Side-chain replacements in an antibody against a Verrucomicrobiota barrel protein

The target is a stress-response A/B barrel domain-containing protein from Verrucomicrobiota, or possibly one domain of it: MMHLASLTRKLMFLPNACTNTIALRIVTAMFSHVVIFWTQTDVPNATEQLLAGAEKYLKPCPGVLHYHCGRMADSHRDVVDQSYQVALNLVFEDRAAQDDYQTHPLHVEFVEKIFKTCCERVVVYDFEN

The starting binder is an antibody Fv, numbered sequentially along each chain: VH: EVHLQQSGPELVKPGASVKMSCKTSGYTSTEYSMHWMKQSHGKSLEWIGGIDSVFGIITYNQKFKVRATLTVGRSSSTAYMDLRSLTSEDSAVYYCVRRPLLYNSPDEVWGAGTTVTVSS VL: DIVLTQSPGSLTVSLGQRATISCRASESVIFDGLRFMHWYQQKPGQSPKLLIYRASNLAFGIPARFNGSGSGTDFALTINPVEADDVATYFCQQDLFSKITFGGGTKLEIK

Folding the sequences together gives this model.
């Protein structure tokens, strides 16, 4: 019963639809930075260390709006790639925020301490609204 | 100031082994990698392998993997490289290199090198 | 292994002129905005000395007349102006994935 009143209140606080520019600004621009990691077979527990390193160094980086880092899911459709070990998804407000992330000391520490030792291959997929 | 003291020159016959040392002295960071580099006379440098302090993992250049062994003596702050089955092509200067794993300016330190001469 | 090809093999310049040394990698040495290309100076009888790290950052105590540039597979070291103290051999070096390789070197001389 009270669901409708709550939804209506949220819709009433949105800008008027006649001002499409304002409505587009309420829908935040986003920049997603997806990294797929293949771990080195010679490094014991490389997957676990990569996950822990991302949590320690990347999650607290300024400008990260959303953080998800995980193991490859057990998923077996023909289009699903099962060759990697770890995936990272970071969401930023815009490209400039992601650019600042690239030079941030925590990101550099992750790369120097974790990535170079744990990984043998990497692919990056960036996408934006 | 960090200093790397390498062991003295080695003159050996083909087929022999050598074990070189690299002792760290002075203030050091706790997160670093230690590397060994080969330089034949008049040539460029060739990476042999390294040890990092974060994982304790030893990595080797595949060219040297069968003949080289890297170790550390933690209590003595000394890194070692044992190179086996030497040939004349192993005559070179061997450097140890300490690289701090920091985001800002590297305080990378090189030893003065150990000269190995392999002669019949 | 990532092969680094330096050119030229040797270079002779006049004092006060610009010297440019190229290094081309067999594959990209970039990850996530970081460029894993470094430059070293080596004088006869000495250990190599780091000049430039991560493509364009001056190492401690290196004068601003040394400049590093490039991205992807193509990198350069520029010395401007060249001084007498710069007579040395210069190497590029990459460490993507901690597997280290060096270029063949460029010998700089002053006429």
């Amino acid at each position: 019963m009270m669901h409708l009143a709550s939804l209506t209140r949220k819709l009433m606080f949105l800008p008027n639809a006649c001002t499409n520019t304002i409505a587009l600004r309420i829908v935040t621009a986003m920049f997603s930075h997806v990294v797929i990691f293949w771990t080195q077979t010679d490094v014991p527990n490389a997957t676990e260390q990569l996950l822990a390193g991302a949590e320690k160094y990347l999650k607290p980086c300024p400008g990260v709006l959303h953080y998800h880092c995980g193991r490859m899911a057990d998923s077996h459709r023909d289009v699903v790639d099962q060759s990697y070990q770890v995936a990272l998804n970071l969401v930023f407000e815009d490209r400039a925020a992601q650019d600042d992330y690239q030079t941030h000391p925590l990101h550099v520490e992750f790369v120097e301490k974790i990535f170079k030792t744990c990984c043998e291959r990497v692919v990056v997929y960036d996408f934006e609204n | 100031e960090v200093h790397l003291q390498q062991s003295g020159p080695e003159l050996v016959k083909p087929g022999a082994s050598v074990k070189m040392s690299c002792k760290t002295s002075g203030y050091t960071s706790t997160e670093y990698s230690m590397h060994w580099m080969k330089q034949s006379h008049g040539k460029s440098l060739e990476w042999i392998g390294g040890i990092d302090s974060v994982f304790g993992i030893i990595t080797y250049n595949q060219k040297f993997k069968v003949r080289a062994t890297l170790t550390v003596g933690r209590s003595s702050s000394t890194a070692y490289m044992d190179l086996r089955s030497l040939t004349s092509e192993d005559s070179a200067v061997y450097y140890c290199v300490r690289r701090p794993l920091l985001y800002n300016s590297p305080d990378e330190v090189w030893g003065a090198g150990t000269t190995v001469t392999v002669s019949s | 292994d990532i092969v680094l090809t330096q050119s030229p093999g040797s270079l002779t310049v006049s004092l006060g002129q610009r010297a440019t040394i190229s290094c081309r990698a067999s594959e990209s040495v970039i990850f996530d905005g970081l460029r894993f290309m470094h430059w070293y100076q080596q004088k006869p009888g000495q250990s190599p000395k780091l000049l430039i790290y991560r493509a364009s950052n001056l190492a401690f105590g290196i004068p601003a007349r040394f400049n590093g540039s490039g991205s992807g597979t193509d990198f350069a070291l520029t010395i401007n102006p060249v001084e007498a103290d710069d007579v040395a051999t210069y190497f590029c070096q990459q460490d993507l994935f901690s597997k280290i390789t060096f270029g063949g070197g460029t010998k700089l001389e002053i006429k």

The site centres on a helical stretch of the target from P105 to C118. Heavy CDR-H2 meets its far end and nearby Q49, while CDR-H3 meets its beginning. The light chain covers target V111, F115 and K116 and reaches neighbouring strand residues, including H33, V35 and V122.

All structures and outcomes here are computed, and none has been confirmed by experiment. Each step is compared with the baseline, the best design so far.

Q: Step 1 introduces light L to Y at position 34 and light F to W at position 36. What happens to binding?

A: Predicted binding falls sharply. In the baseline, light L34 rests against target H107, V108 and V111, and light F36 against V111 and K116. The variant cannot be placed reliably. Enlarging both neighbours may crowd the helix, though their effects cannot be separated here.

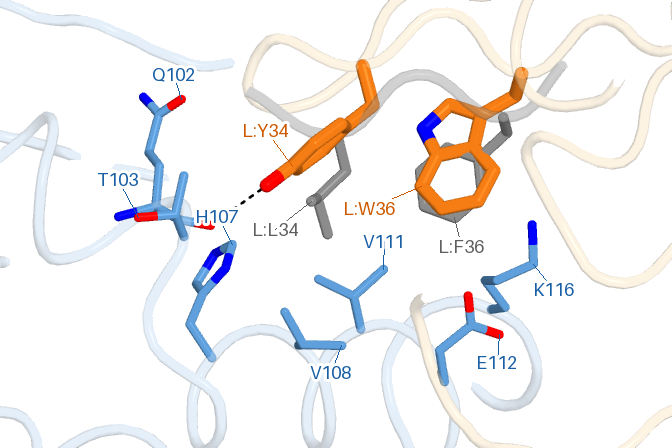
Light L34Y and F36W near target H107, V108, V111 and K116, with old side chains gray, new ones orange and target residues blue. In every panel, a dashed line is a polar contact in that particular model; the description keeps to bonds found in a majority of the models.

Q: Would you keep or drop step 2, heavy Y to K at position 103?

A: Drop it; predicted binding suffers. Heavy Y103 lies against target P105, V108 and E109. Lysine might seem a partner for E109, but the binder adopts another pose, in which it only grazes E120. A flexible, charged chain is probably a poor substitute for a ring over proline and valine.

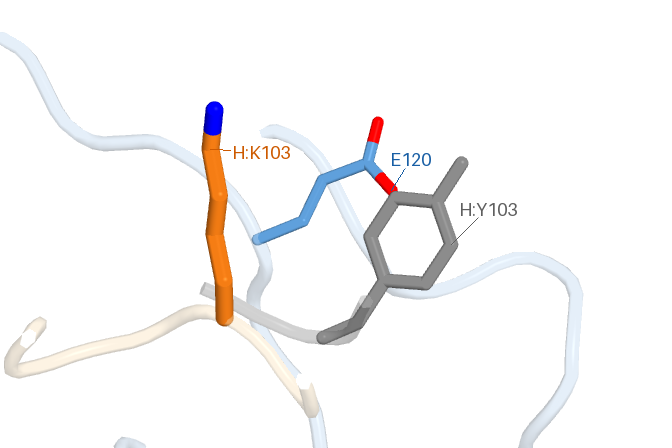
Heavy Y103K near target E120, with the old binder laid onto the new pose.

Q: Would step 3, heavy F to Y at position 55, hurt the binder's grip?

A: No, predicted binding holds steady. Heavy F55 touches target Q49, I114, T117 and C118, and tyrosine keeps only Q49 and I114. Heavy D52 loses its hydrogen bond to T117, while heavy K65 gains a salt bridge to D42. These and other shifts seem to cancel, and the baseline stays.

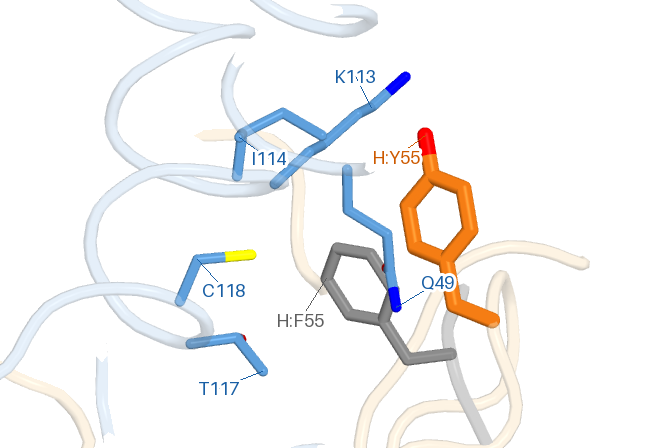
Heavy F55Y beside target Q49, I114, T117 and C118.

Q: Does step 4, light D to N at position 32 with light F to L at position 97, leave binding better or worse?

A: Neither; predicted binding is about equal, but the pose changes. Light D32 hydrogen-bonds to target H33 and H107, whereas N32 bonds to Q49 and T117. Light F97 lies across F115, C119, E120 and R121, whereas L97 only brushes E112 and K113. The tie therefore says little about how either replacement suits the original site, and neither is kept.

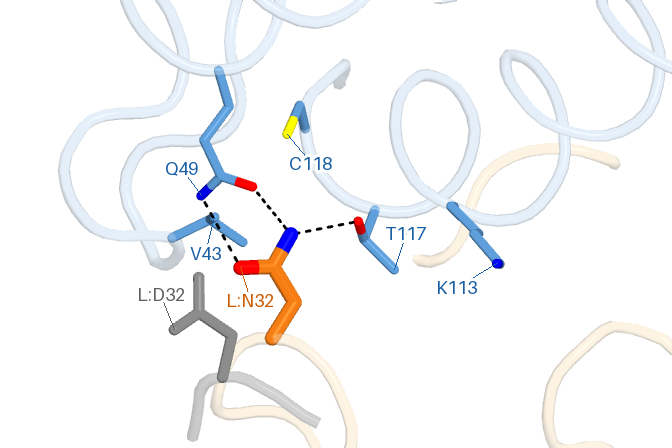
Light D32N near target Q49 and T117, with the old binder laid onto the new pose.

Q: How would you describe the impact of step 5, heavy Y to F at position 103 with light F to V at position 97?

A: Strongly negative, by prediction. No dependable pose emerges. The heavy replacement removes just a hydroxyl, while the light one removes the ring spanning target F115 to R121. The latter looks the bigger loss, but the pair cannot settle that.

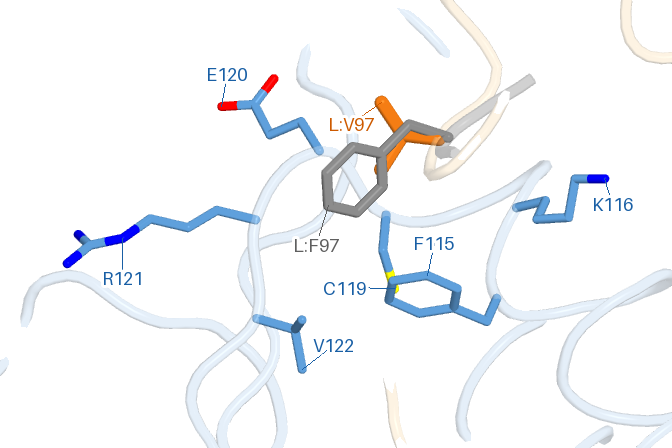
Light F97V beside target F115, C119, E120 and R121.

Q: Is binding enhanced by step 6, light F to G at position 31 with light F to H at position 97?

A: No, it is predicted to be greatly diminished, and the placement is again uncertain. Light F31 sits among target V35, V111, F115 and V122, a hydrophobic patch that glycine cannot fill. Histidine at 97 is also smaller and more polar than phenylalanine. Weakening both contacts with F115 may cost the binder its anchor.

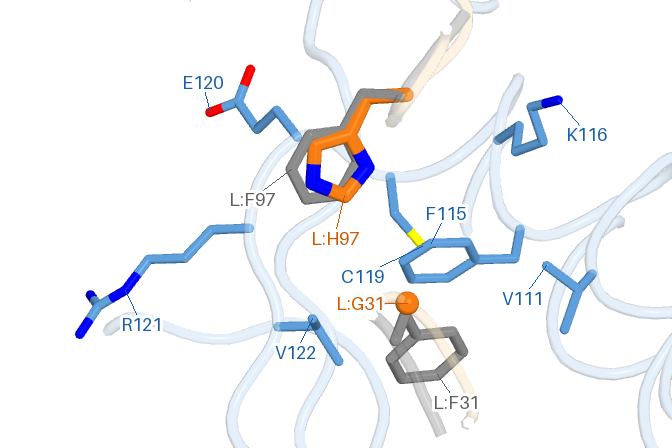
Light F31G and F97H near target V111, F115 and V122, with the variant laid onto the earlier design's pose.

Q: Step 7 introduces light F to W at position 36 alone. What happens to binding?

A: Predicted binding decreases. Tryptophan retains target V111 and K116 and adds E112, but light R54 loses its salt bridge to E112. New polar contacts elsewhere do not compensate, and the larger ring seems to fit less well. The milder decline than in step 1 suggests that light Y34 added to the damage there.

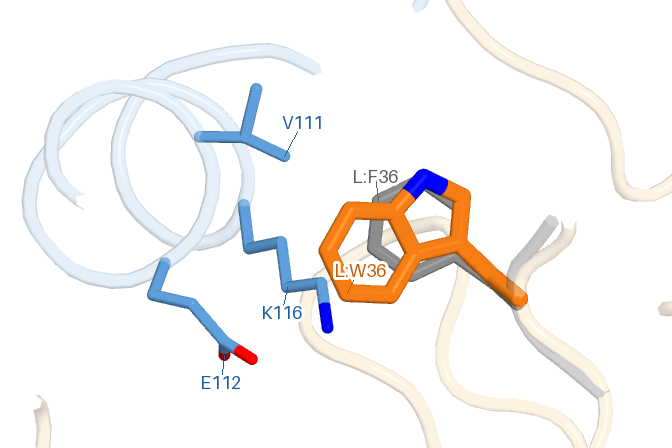
Light F36W against target V111, E112 and K116.

Q: Would you keep or drop step 8, heavy F to T at position 55?

A: Keep it; predicted binding improves, and this becomes the baseline. Threonine still touches target Q49 and I114, and hydrogen-bonds to T117 and, through its backbone, to Q49. Heavy D52 gives up its bond to T117, but heavy V54 now meets K113 and heavy I57 meets T117 and C118. A smaller side chain may let the loop settle against the helix.

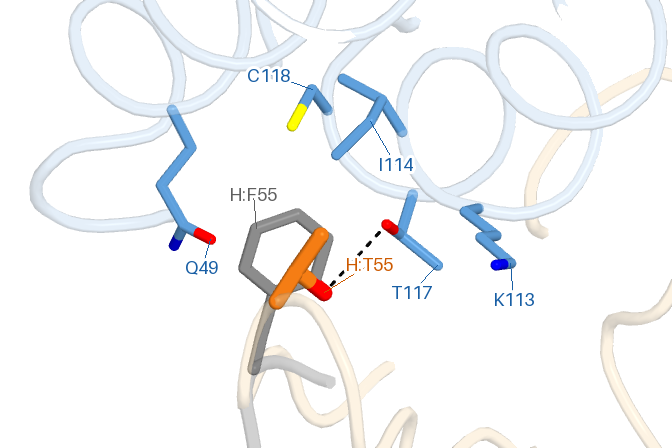
Heavy F55T among target Q49, I114, T117 and C118.

Q: Would step 9, heavy L to W at position 101 with light F to W at position 31, hurt the grip?

A: Yes, the predicted weakening is large, with no trustworthy pose. In the baseline, heavy L101 leans on target K113 and light F31 occupies the patch around V35 and F115. Tryptophan is hydrophobic too, but may be too bulky for either place or both.

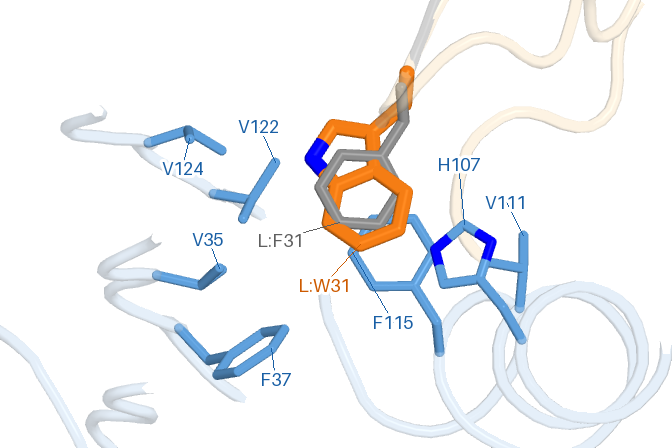
Light F31W among target V35, V111, F115 and V122.

Q: Does step 10, heavy V to Q at position 54 with light R to K at position 54, leave binding better or worse?

A: Worse, as modelled. Light K54 preserves the salt bridge to target E112, but heavy Q54 makes no lasting contact where valine touched K113. Heavy E31 also loses its packing against K113, and heavy T55 its backbone bond to Q49. This hints at a loosened heavy-chain edge, although neither replacement is tested alone.

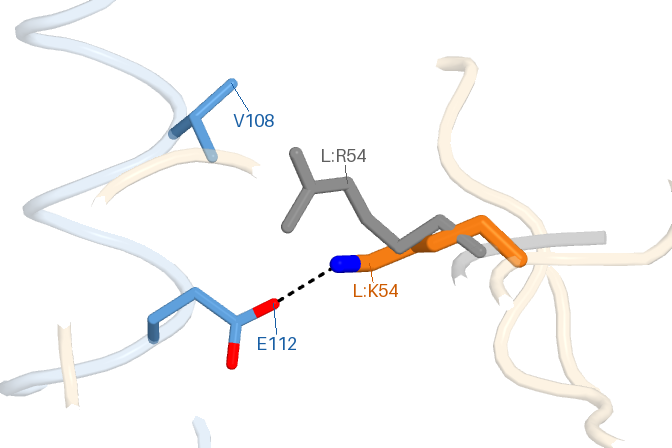
Light R54K near target V108 and E112.

Q: How would you describe the impact of step 11, heavy T to L at position 55 with light F to L at position 36?

A: Positive, by prediction, and both join the baseline. Heavy L55 touches target Q49 and T117 without threonine's hydrogen bonds, while heavy D52 regains its bond to T117. Light L36 keeps K116 and lets go of V111. The contacts do not readily explain the gain, and neither replacement can claim it, though it fits the earlier hints that modest size suits both positions.

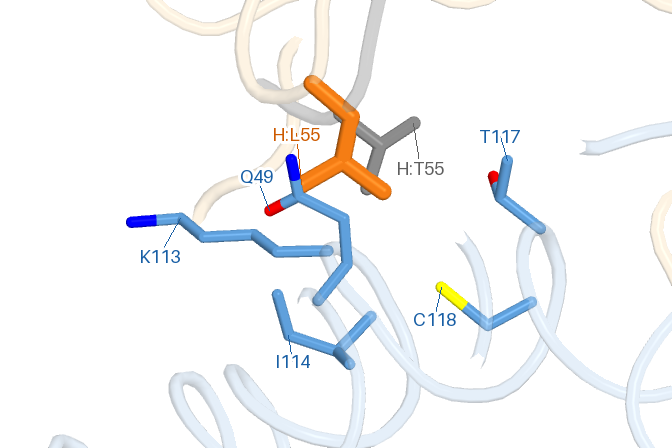
Heavy T55L beside target Q49, I114 and T117.

Q: Is binding enhanced by step 12, heavy Y to F at position 103 with light F to T at position 97?

A: No, predicted binding is much diminished. Heavy F103 holds target P105 and V108 just as tyrosine does. Light T97, however, keeps only E120, losing F115, C119 and R121, and the salt bridge from light R54 to E112 disappears. The contacts point toward the missing ring at 97, but as in step 5 the heavy replacement is not ruled out.

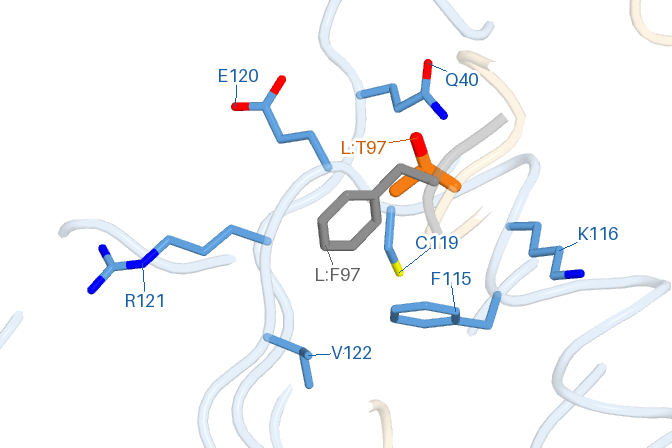
Light F97T near target F115, C119, E120 and R121.

Q: Step 13 introduces light F to Y at position 97 and light S to Y at position 98. What happens to binding?

A: Predicted binding stays put, and so does the baseline. Light Y97 preserves phenylalanine's contacts. Light Y98 keeps the backbone bond to target K116, trades serine's hydrogen bond to Q40 for one to D42, and lies against Q40, V43 and T117. Heavy D52 loses its bond to T117 and heavy K65 its bridge to D42, which may offset the added surface.

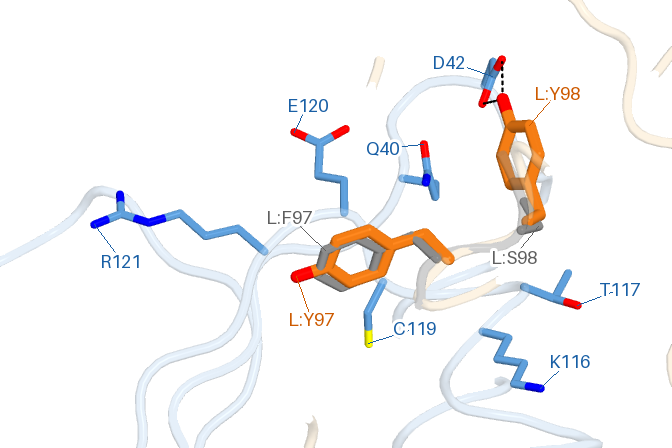
Light F97Y and S98Y near target Q40, D42, K116 and R121.

Q: Would you keep or drop step 14, heavy D to N at position 52 with heavy Y to H at position 103?

A: Keep it; predicted binding improves, making a new baseline. Heavy N52 retains the bond to target T117 and adds one to the K113 backbone, plausibly because an amide can donate hydrogen bonds where aspartate cannot. Heavy H103 keeps a ring over P105 and V108 and bonds to E109. Heavy Q62 also gains a bond to D42 and heavy L101 reaches E112, while light R54 loses its bridge to E112. The two replacements share the result.

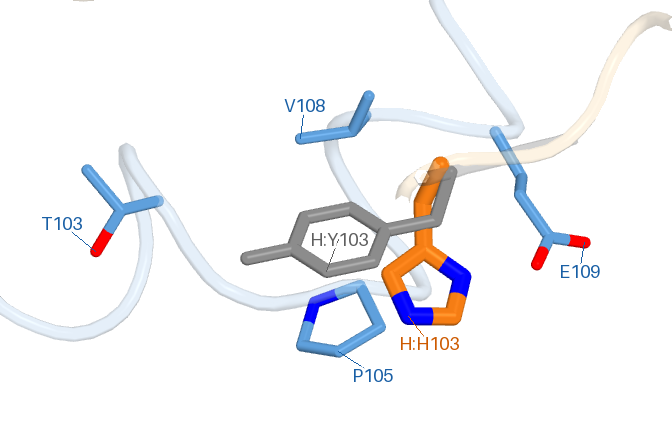
Heavy Y103H beside target P105, V108 and E109.

The best design carries heavy N52, L55 and H103 and light L36. It has a confidently modelled interface and is predicted to bind far better than the start: VH: EVHLQQSGPELVKPGASVKMSCKTSGYTSTEYSMHWMKQSHGKSLEWIGGINSVLGIITYNQKFKVRATLTVGRSSSTAYMDLRSLTSEDSAVYYCVRRPLLHNSPDEVWGAGTTVTVSS VL: DIVLTQSPGSLTVSLGQRATISCRASESVIFDGLRLMHWYQQKPGQSPKLLIYRASNLAFGIPARFNGSGSGTDFALTINPVEADDVATYFCQQDLFSKITFGGGTKLEIK

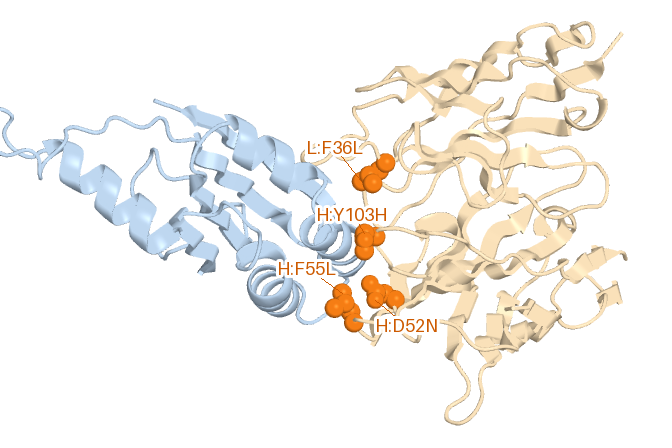
The final complex, with the target pale blue, the binder pale orange and side chains that differ from the start as orange spheres.

The predictions favor a binder that grips target F115 and its neighbours with aromatic rings: phenylalanine at light 31, and phenylalanine or tyrosine at light 97. Light L34 covers the helix at V108 and V111, light D32 bonds to H33 and H107, and light D95 and S98 hold K116. On the heavy chain, they favor a compact ring at 103 that can bond to E109, an amide at 52 for T117 and the K113 backbone, and valine at 54 against K113. Side chains smaller than phenylalanine do well at heavy 55, facing Q49 and T117, and at light 36, facing K116.

They disfavor tryptophan at light 36 and lysine at heavy 103. Less certainly, since the evidence comes from pairs, they warn against resizing light 31, shrinking light 97, or adding bulk at light 34 or heavy 101. Extra contacts alone do not ensure a predicted gain, and the salt bridge to target E112 appears dispensable.